Interviewer: The surface our nanobody covers on thioredoxin, a small redox protein from Gammaproteobacteria, takes in the active-site region and the loops beside it.

The target sequence is: MTNQVIKLNDQNFESLNKKDAKLVVRLWAEWCAPCQMMSPIYEQVADNLADENIIMGELNIDDFPSVAAKLAVRSIPTVVVFKNGKEINRSVGMMPAPELQALILKD

The starting nanobody is: QVQLVETGGGLVQPGGSLRLSCTASGFTDDDYDDYWVRQAPGKGLEWLSEIIADTGATSYADSVKGRFTISRDNAKNTLYLQMNSLQPDDTAVYFCAKWPSFFDIDKRQPSYWGQGTQVTVSS

Predicted structure:
């Protein structure tokens, strides 16, 4: 288990989104098979980006549906990228590590 | 009663080839795409390949690209995985599966899995 991916909740999402860093949020659920397949890909990308000023987080939409609603997420898996509290990118669906890394690094 | 049944697994020498088949029955949802996934001993599930039902577009994990080919025979309702240049680290249980490209969070759309077929690459 890597410590690179933070388990988000309704409190730390807000506080981490205020930091001077990118915040990446992967929205997932236990019943979502492609979400489960994406977990090792997401962890690999988190490891690859460990030296960057980037916070890699994941949010279980069954545990914290208010955050999913706030982000207007209606489909999973979804990745949302924030900078300075503002959403700058998002993508729906499973993607390979190079595409995910490109999504996160894009300005 | 949706059922996915894999066949074609077995023991093969390094460098060999196998073709896996997955026959679907009871399935009527055209929104679902087809996947191959494997699980090596003591490891998690690894996504290998997909074929998109609407377009026929295919995708592969880097670990199998150029060696494995996904295909589908709609008349037989059968999904295939042609595996060439097999190596010992390809040893795993191979699953076919069906799920939508993304899941609507207001619905709990089921994913469907086969029982798995063992592939062993050993001299």
């Amino acid at each position: 288990m890597t410590n690179q991916v933070i388990k988000l909740n309704d409190q730390n999402f807000e506080s981490l989104n205020k930091k001077d860093a990118k915040l990446v949020v992967r929205l997932w659920a236990e019943w979502c098979a492609p979400c489960q397949m994406m977990s090792p890909i997401y962890e690999q990308v988190a490891d690859n980006l460990a030296d960057e000023n980037i916070i890699m987080g994941e949010l279980n939409i069954d545990d914290f549906p208010s955050v999913a609603a706030k982000l207007a997420v209606r489909s999973i898996p979804t990745v949302v990228v924030f900078k300075n509290g503002k959403e700058i990118n998002r993508s729906v669906g499973m993607m390979p590590a190079p595409e995910l890394q490109a999504l996160i690094l894009k300005d | 009663q949706v059922q996915l049944v894999e066949t074609g697994g077995g023991l093969v020498q390094p460098g060999g080839s196998l073709r896996l088949s997955c026959t679907a029955s009871g399935f009527t949802d055209d929104d679902y795409d087809d996947y191959w996934v494997r699980q090596a001993p003591g490891k998690g599930l690894e996504w290998l390949s997909e074929i998109i039902a609407d377009t026929g577009a295919t995708s592969y994990a880097d670990s199998v690209k150029g060696r494995f080919t996904i295909s589908r025979d709609n008349a037989k309702n059968t999904l295939y995985l042609q595996m060439n240049s097999l190596q010992p680290d390809d040893t795993a249980v191979y699953f076919c599966a069906k799920w939508p490209s993304f899941f609507d969070i207001d619905k709990r759309q089921p994913s469907y899995w086969g029982q798995g077929t063992q592939v062993t690459v050993s001299s």

How do they meet?

Designer: Mostly through the binder's CDR3 loop, while framework residues Val37 and Trp47 rest against target Met37 and Met94. Numbering is sequential along each chain, not an antibody scheme. All structures and outcomes here are computed, with nothing measured in a lab. Each round is compared with the baseline, the best design so far.

Interviewer: What does Arg108Lys + Ser111Arg do?

Designer: Binder Arg108 lies against target Trp31 and forms a salt bridge with Asp62, while Ser111 grazes target Ala33. Predicted affinity decreases, so the baseline stays. The variant cannot be placed reliably on the target. Lysine keeps the charge but lacks arginine's flat guanidinium group, which may suit the tryptophan, though either mutation could be responsible.

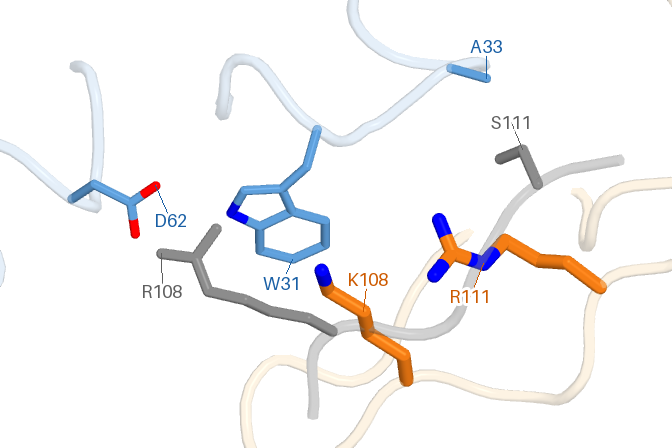
Arg108Lys + Ser111Arg, with old side chains in gray, new ones in orange, and target Trp31, Ala33 and Asp62 in blue. In every panel, a dashed line is a polar contact in that particular model; the description keeps to bonds found in a majority of the models.

Interviewer: And Phe103Val?

Designer: Phe103 contacts target Trp31, Cys32 and Pro34, with a backbone hydrogen bond to Ile76. The mutation is predicted to strengthen binding and joins the baseline. Valine keeps those contacts. Binder Ser101 gains a backbone hydrogen bond to target Met94, Asp104 gains a hydrogen bond to target Ser75, and Ile105 trades target Ser75 for Val73. A smaller side chain may let the loop settle more closely.

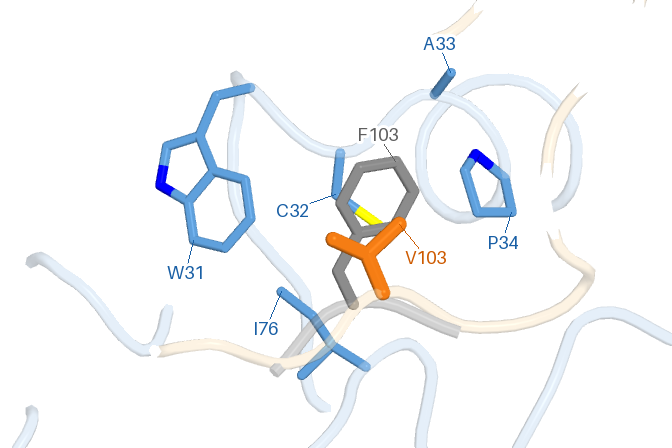
Phe103Val beside target Trp31, Cys32, Pro34 and Ile76.

Interviewer: How about Ser101Gln + Ile105Asn + Arg108Gly?

Designer: Ser101 has its bond to target Met94, and Arg108 leans on target Trp31. Ile105 sits among target Ile61, Val73, Arg74 and Ile76, bonding backbone to backbone with Arg74. Predicted affinity is far lower, and no dependable arrangement emerges. Putting a polar amide in a largely hydrophobic patch and uncovering Trp31 are both plausible costs.

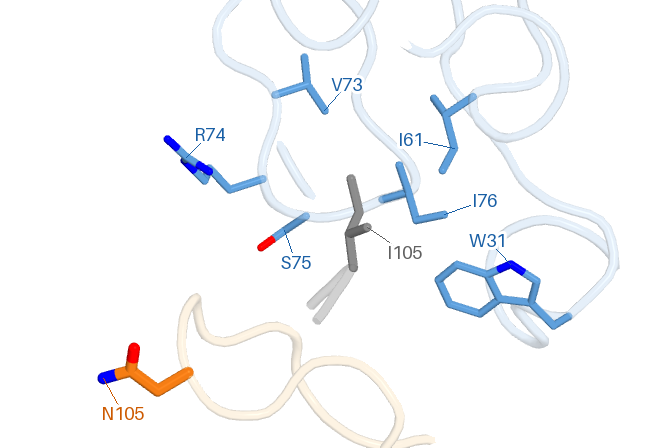
Ile105Asn, laid onto the earlier pose, near target Ile61, Val73, Arg74 and Ile76.

Interviewer: What happens with Trp99Ala + Val103Trp + Arg108Val?

Designer: Trp99 spans target Ala33, Pro34, Met37 and Met94, Val103 sits against the active site, and Arg108 meets target Trp31. The combination is predicted to weaken binding greatly, leaving the new contacts uncertain. It removes a broad aromatic surface and adds bulk where room may be limited, but the effects cannot be separated.

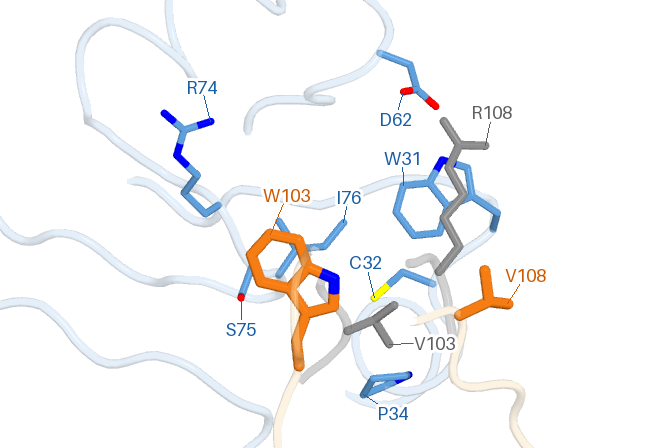
Val103Trp + Arg108Val, laid onto the earlier pose, near target Trp31, Pro34 and Asp62.

Interviewer: And Val103Ile?

Designer: Valine touches target Trp31, Cys32 and Pro34 and bonds to the Ile76 backbone. Predicted affinity is about the same, so valine stays. Isoleucine preserves all of that, although binder Asp104 loses its bond to target Ser75. The site seems to have room for an extra carbon.

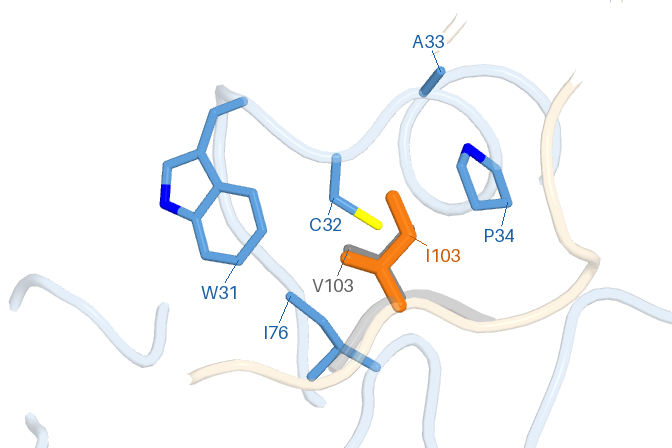
Val103Ile beside target Trp31, Cys32, Pro34 and Ile76.

Interviewer: What about Ser101Gly + Phe102Met + Arg108Tyr?

Designer: Phe102 rests on target Ser75 and Val92, while Ser101 and Arg108 engage target Met94 and Trp31 as before. Predicted affinity decreases sharply, with no trustworthy placement. Glycine might loosen the loop, and tyrosine lacks arginine's charge, but neither is tested alone.

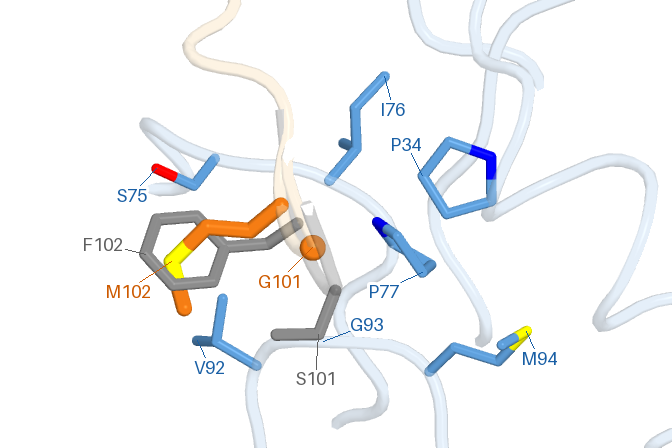
Ser101Gly + Phe102Met near target Ser75, Val92 and Met94.

Interviewer: What does Arg108Leu do by itself?

Designer: The arginine covers target Trp31, and in the starting design it also pairs with Asp62. This single mutation is predicted to diminish binding greatly. The variant's contacts are unresolved, but a hydrophobic side chain alone appears insufficient. An aromatic ring beside an acidic residue probably favors arginine's combination of reach, flatness and positive charge.

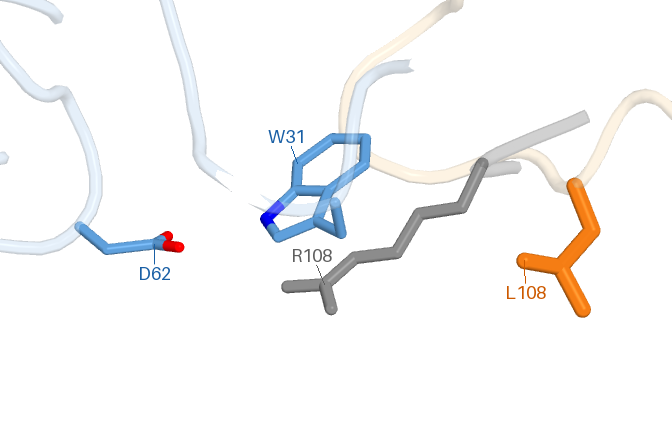
Arg108Leu beside target Trp31 and Asp62.

Interviewer: And Tyr35Leu + Asp104Gly?

Designer: Tyr35, in CDR1, touches target Met94, and Asp104 hydrogen-bonds to target Ser75. Predicted affinity is much lower, and the binder's position becomes uncertain. Since the Ser75 bond disappears harmlessly with Val103Ile, the lost aromatic ring or glycine's flexibility seems a likelier cause.

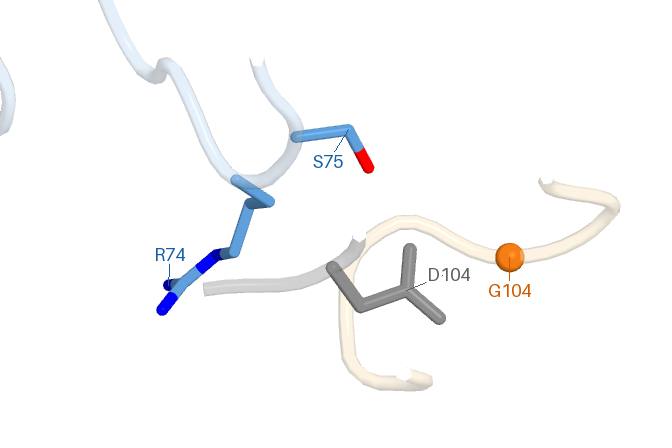
Asp104Gly, laid onto the earlier pose, near target Arg74 and Ser75.

Interviewer: How does Trp99Val + Val103Trp + Arg108His fare?

Designer: Trp99 covers the target helix around Pro34 and Met37, while Val103 and Arg108 both meet target Trp31. These mutations are predicted to weaken binding severely, and no reliable complex results. This echoes the earlier round at the same positions, perhaps through a similar mix of lost contact and crowding.

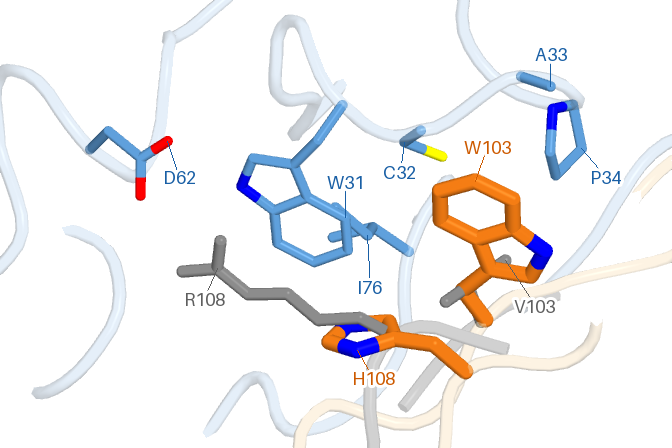
Val103Trp + Arg108His near target Trp31, Pro34, Asp62 and Ile76.

Interviewer: What about Asp104Glu?

Designer: Aspartate makes the hydrogen bond to target Ser75. Predicted affinity is essentially unchanged, and the baseline stands. Glutamate only brushes target Arg74 and Ser75, and binder Val37 loses contact with target Met37. Again, the Ser75 bond looks dispensable.

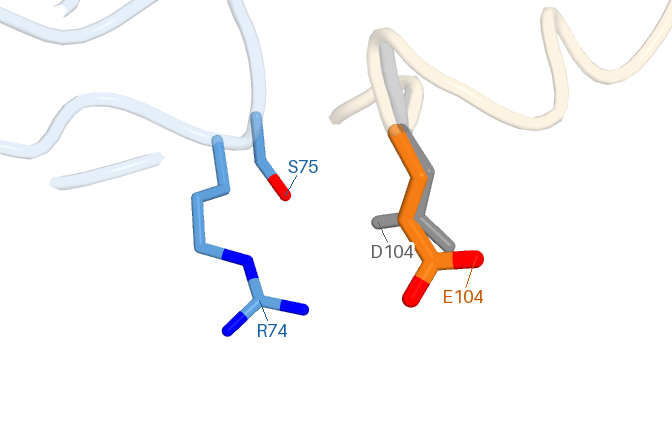
Asp104Glu beside target Arg74 and Ser75.

Interviewer: And Ile105Leu?

Designer: Isoleucine nestles against target Ile61, Val73, Arg74 and Ile76, with its backbone bonded to Arg74. Predicted affinity is lower. Leucine still reaches Ile61 and Arg74 but loses Val73, Ile76 and the hydrogen bond. The two side chains are isomers, so shape probably matters: branching next to the backbone may both fit this patch and favor the extended conformation that makes the bond.

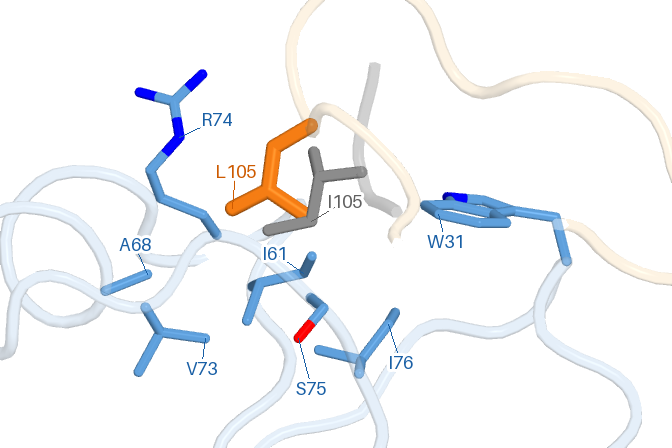
Ile105Leu among target Ile61, Val73, Arg74 and Ile76.

Interviewer: What does Phe102Ile do?

Designer: The ring lies on target Ser75 and Val92. Predicted binding holds about level, so phenylalanine remains. Isoleucine keeps only Val92, binder Ile105 picks up Ser75, and the hydrogen bonds from Ser101 and Asp104 disappear. The ring apparently contributes little that the interface needs.

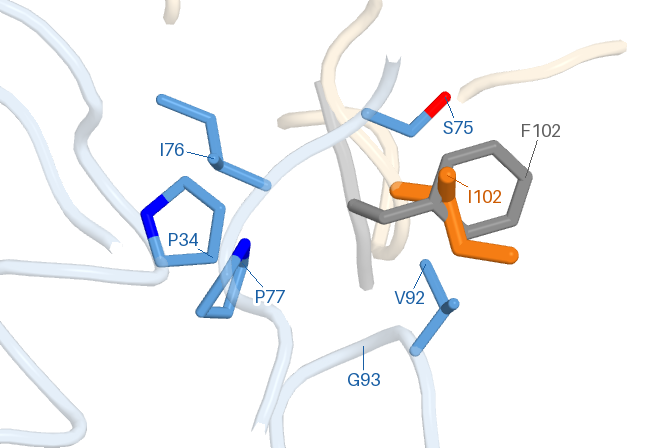
Phe102Ile near target Ser75, Ile76 and Val92.

Interviewer: How about Ser101Leu + Phe102Met + Ser111Asn?

Designer: Ser101 bonds to the backbone of target Met94, Phe102 contacts target Ser75 and Val92, and Ser111 skims target Ala33. The set is predicted to diminish binding. Yet leucine keeps the bond and adds packing against Met94, methionine also reaches target Gly93, and asparagine settles against Ala33. Only the Asp104 bond is lost, so the contacts do not explain the decline.

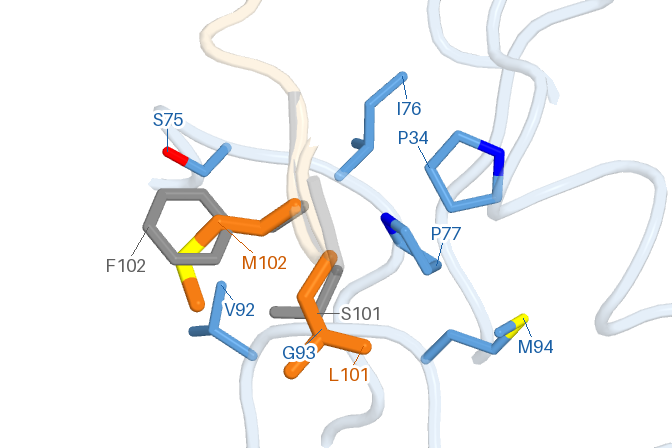
Ser101Leu + Phe102Met near target Ser75, Val92, Gly93 and Met94.

Interviewer: And Phe102Gly + Val103Ile + Asp106Glu?

Designer: Phe102 touches target Ser75 and Val92, and Val103 occupies the active-site patch. Asp106, paired with target Arg74 at the start, has no consistent partner in this baseline. Predicted affinity increases greatly, and all three mutations are carried forward. Glycine only grazes target Ser75, Ile76 and Val92, isoleucine retains valine's contacts, and glutamate finds no lasting partner. The Ser101 and Asp104 hydrogen bonds vanish, so the contacts offer no clear explanation. Removing the ring might let the loop relax, and Val103Ile alone is neutral, but no single mutation can be credited.

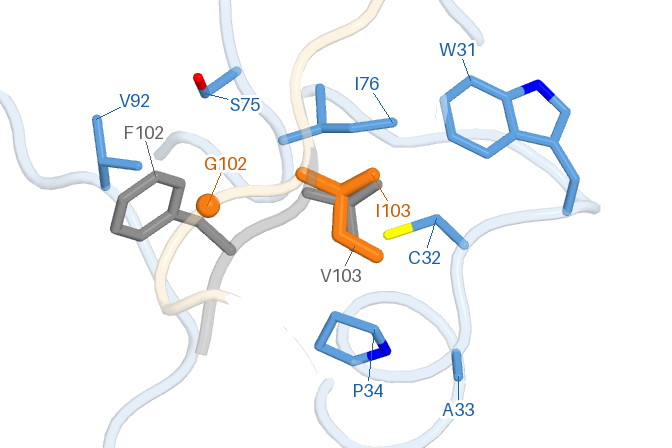
Phe102Gly + Val103Ile near target Trp31, Pro34, Ser75 and Val92.

Interviewer: What happens with Ile103Trp?

Designer: Isoleucine fits against target Trp31, Cys32 and Pro34, its backbone bonded to Ile76. Tryptophan is predicted to weaken binding drastically, and the variant has no convincing placement. Crowding is the likely reason, consistent with valine and isoleucine performing alike, phenylalanine trailing valine, and both earlier combinations containing this tryptophan faring poorly.

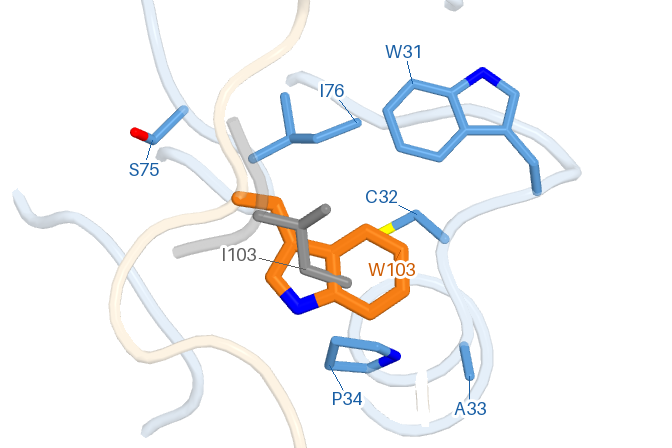
Ile103Trp beside target Trp31, Cys32, Pro34 and Ile76.

Interviewer: And Asp33Asn + Ser101Thr?

Designer: Binder Asp33, in CDR1, makes no regular target contact, and Ser101 now only skirts target Pro77, Gly93 and Met94. The pair is predicted to boost binding and enters the baseline. Asparagine also lacks a steady partner, while threonine lightly touches target Ile76, Pro77, Val92 and Gly93. Those contacts explain little. Threonine might steady the loop, or removing a negative charge might help.

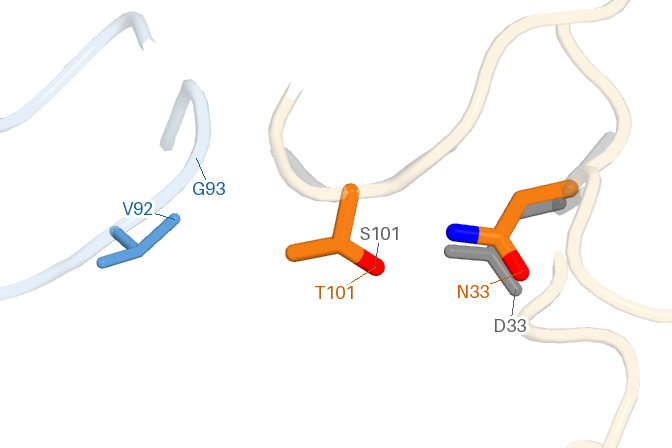
Asp33Asn + Ser101Thr with target Val92 and Gly93.

Interviewer: Which design ranks highest overall?

Designer: That one, with predicted affinity far higher than the start and a confidently modelled interface. Relative to the start, it carries Asp33Asn + Ser101Thr + Phe102Gly + Phe103Ile + Asp106Glu.

Its sequence is: QVQLVETGGGLVQPGGSLRLSCTASGFTDDDYNDYWVRQAPGKGLEWLSEIIADTGATSYADSVKGRFTISRDNAKNTLYLQMNSLQPDDTAVYFCAKWPTGIDIEKRQPSYWGQGTQVTVSS

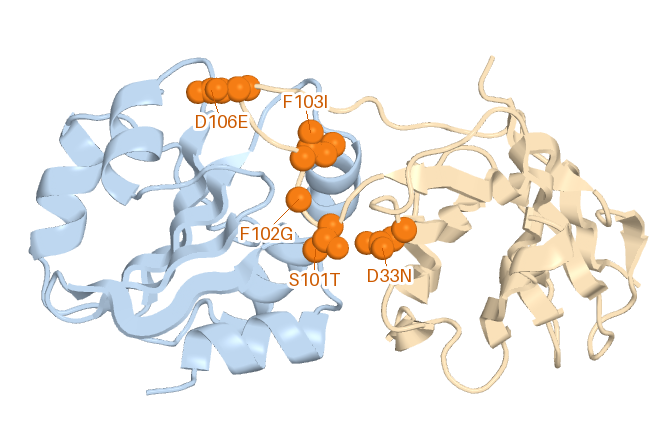
The whole final complex, with the target pale blue, the binder pale orange, and side chains that differ from the start as orange spheres.

Interviewer: So what does this target want from a binder?

Designer: The predictions favor a CDR3 held by backbone hydrogen bonds from position 103 to target Ile76 and from 105 to target Arg74. At 103 they prefer a compact, branched hydrophobe, valine or isoleucine, against target Trp31, Cys32 and Pro34. At 105 they prefer isoleucine for the patch around target Ile61 and Val73, and at 108 arginine for target Trp31 and Asp62.

Binder Trp99 covers target Ala33, Pro34 and Met37 and seems worth keeping, though it is never changed alone. Framework Val37, Leu45 and Trp113 surround target Met37, and Trp47 meets target Met94 and Pro96, but those positions are untested. Glycine at 102 and threonine at 101 are favored only as parts of combinations, while 104 accepts either acidic residue.

The predictions argue against large aromatics at 103, replacing Arg108, and even the modest switch to leucine at 105. Extra contacts at the edges do not by themselves mean higher predicted affinity.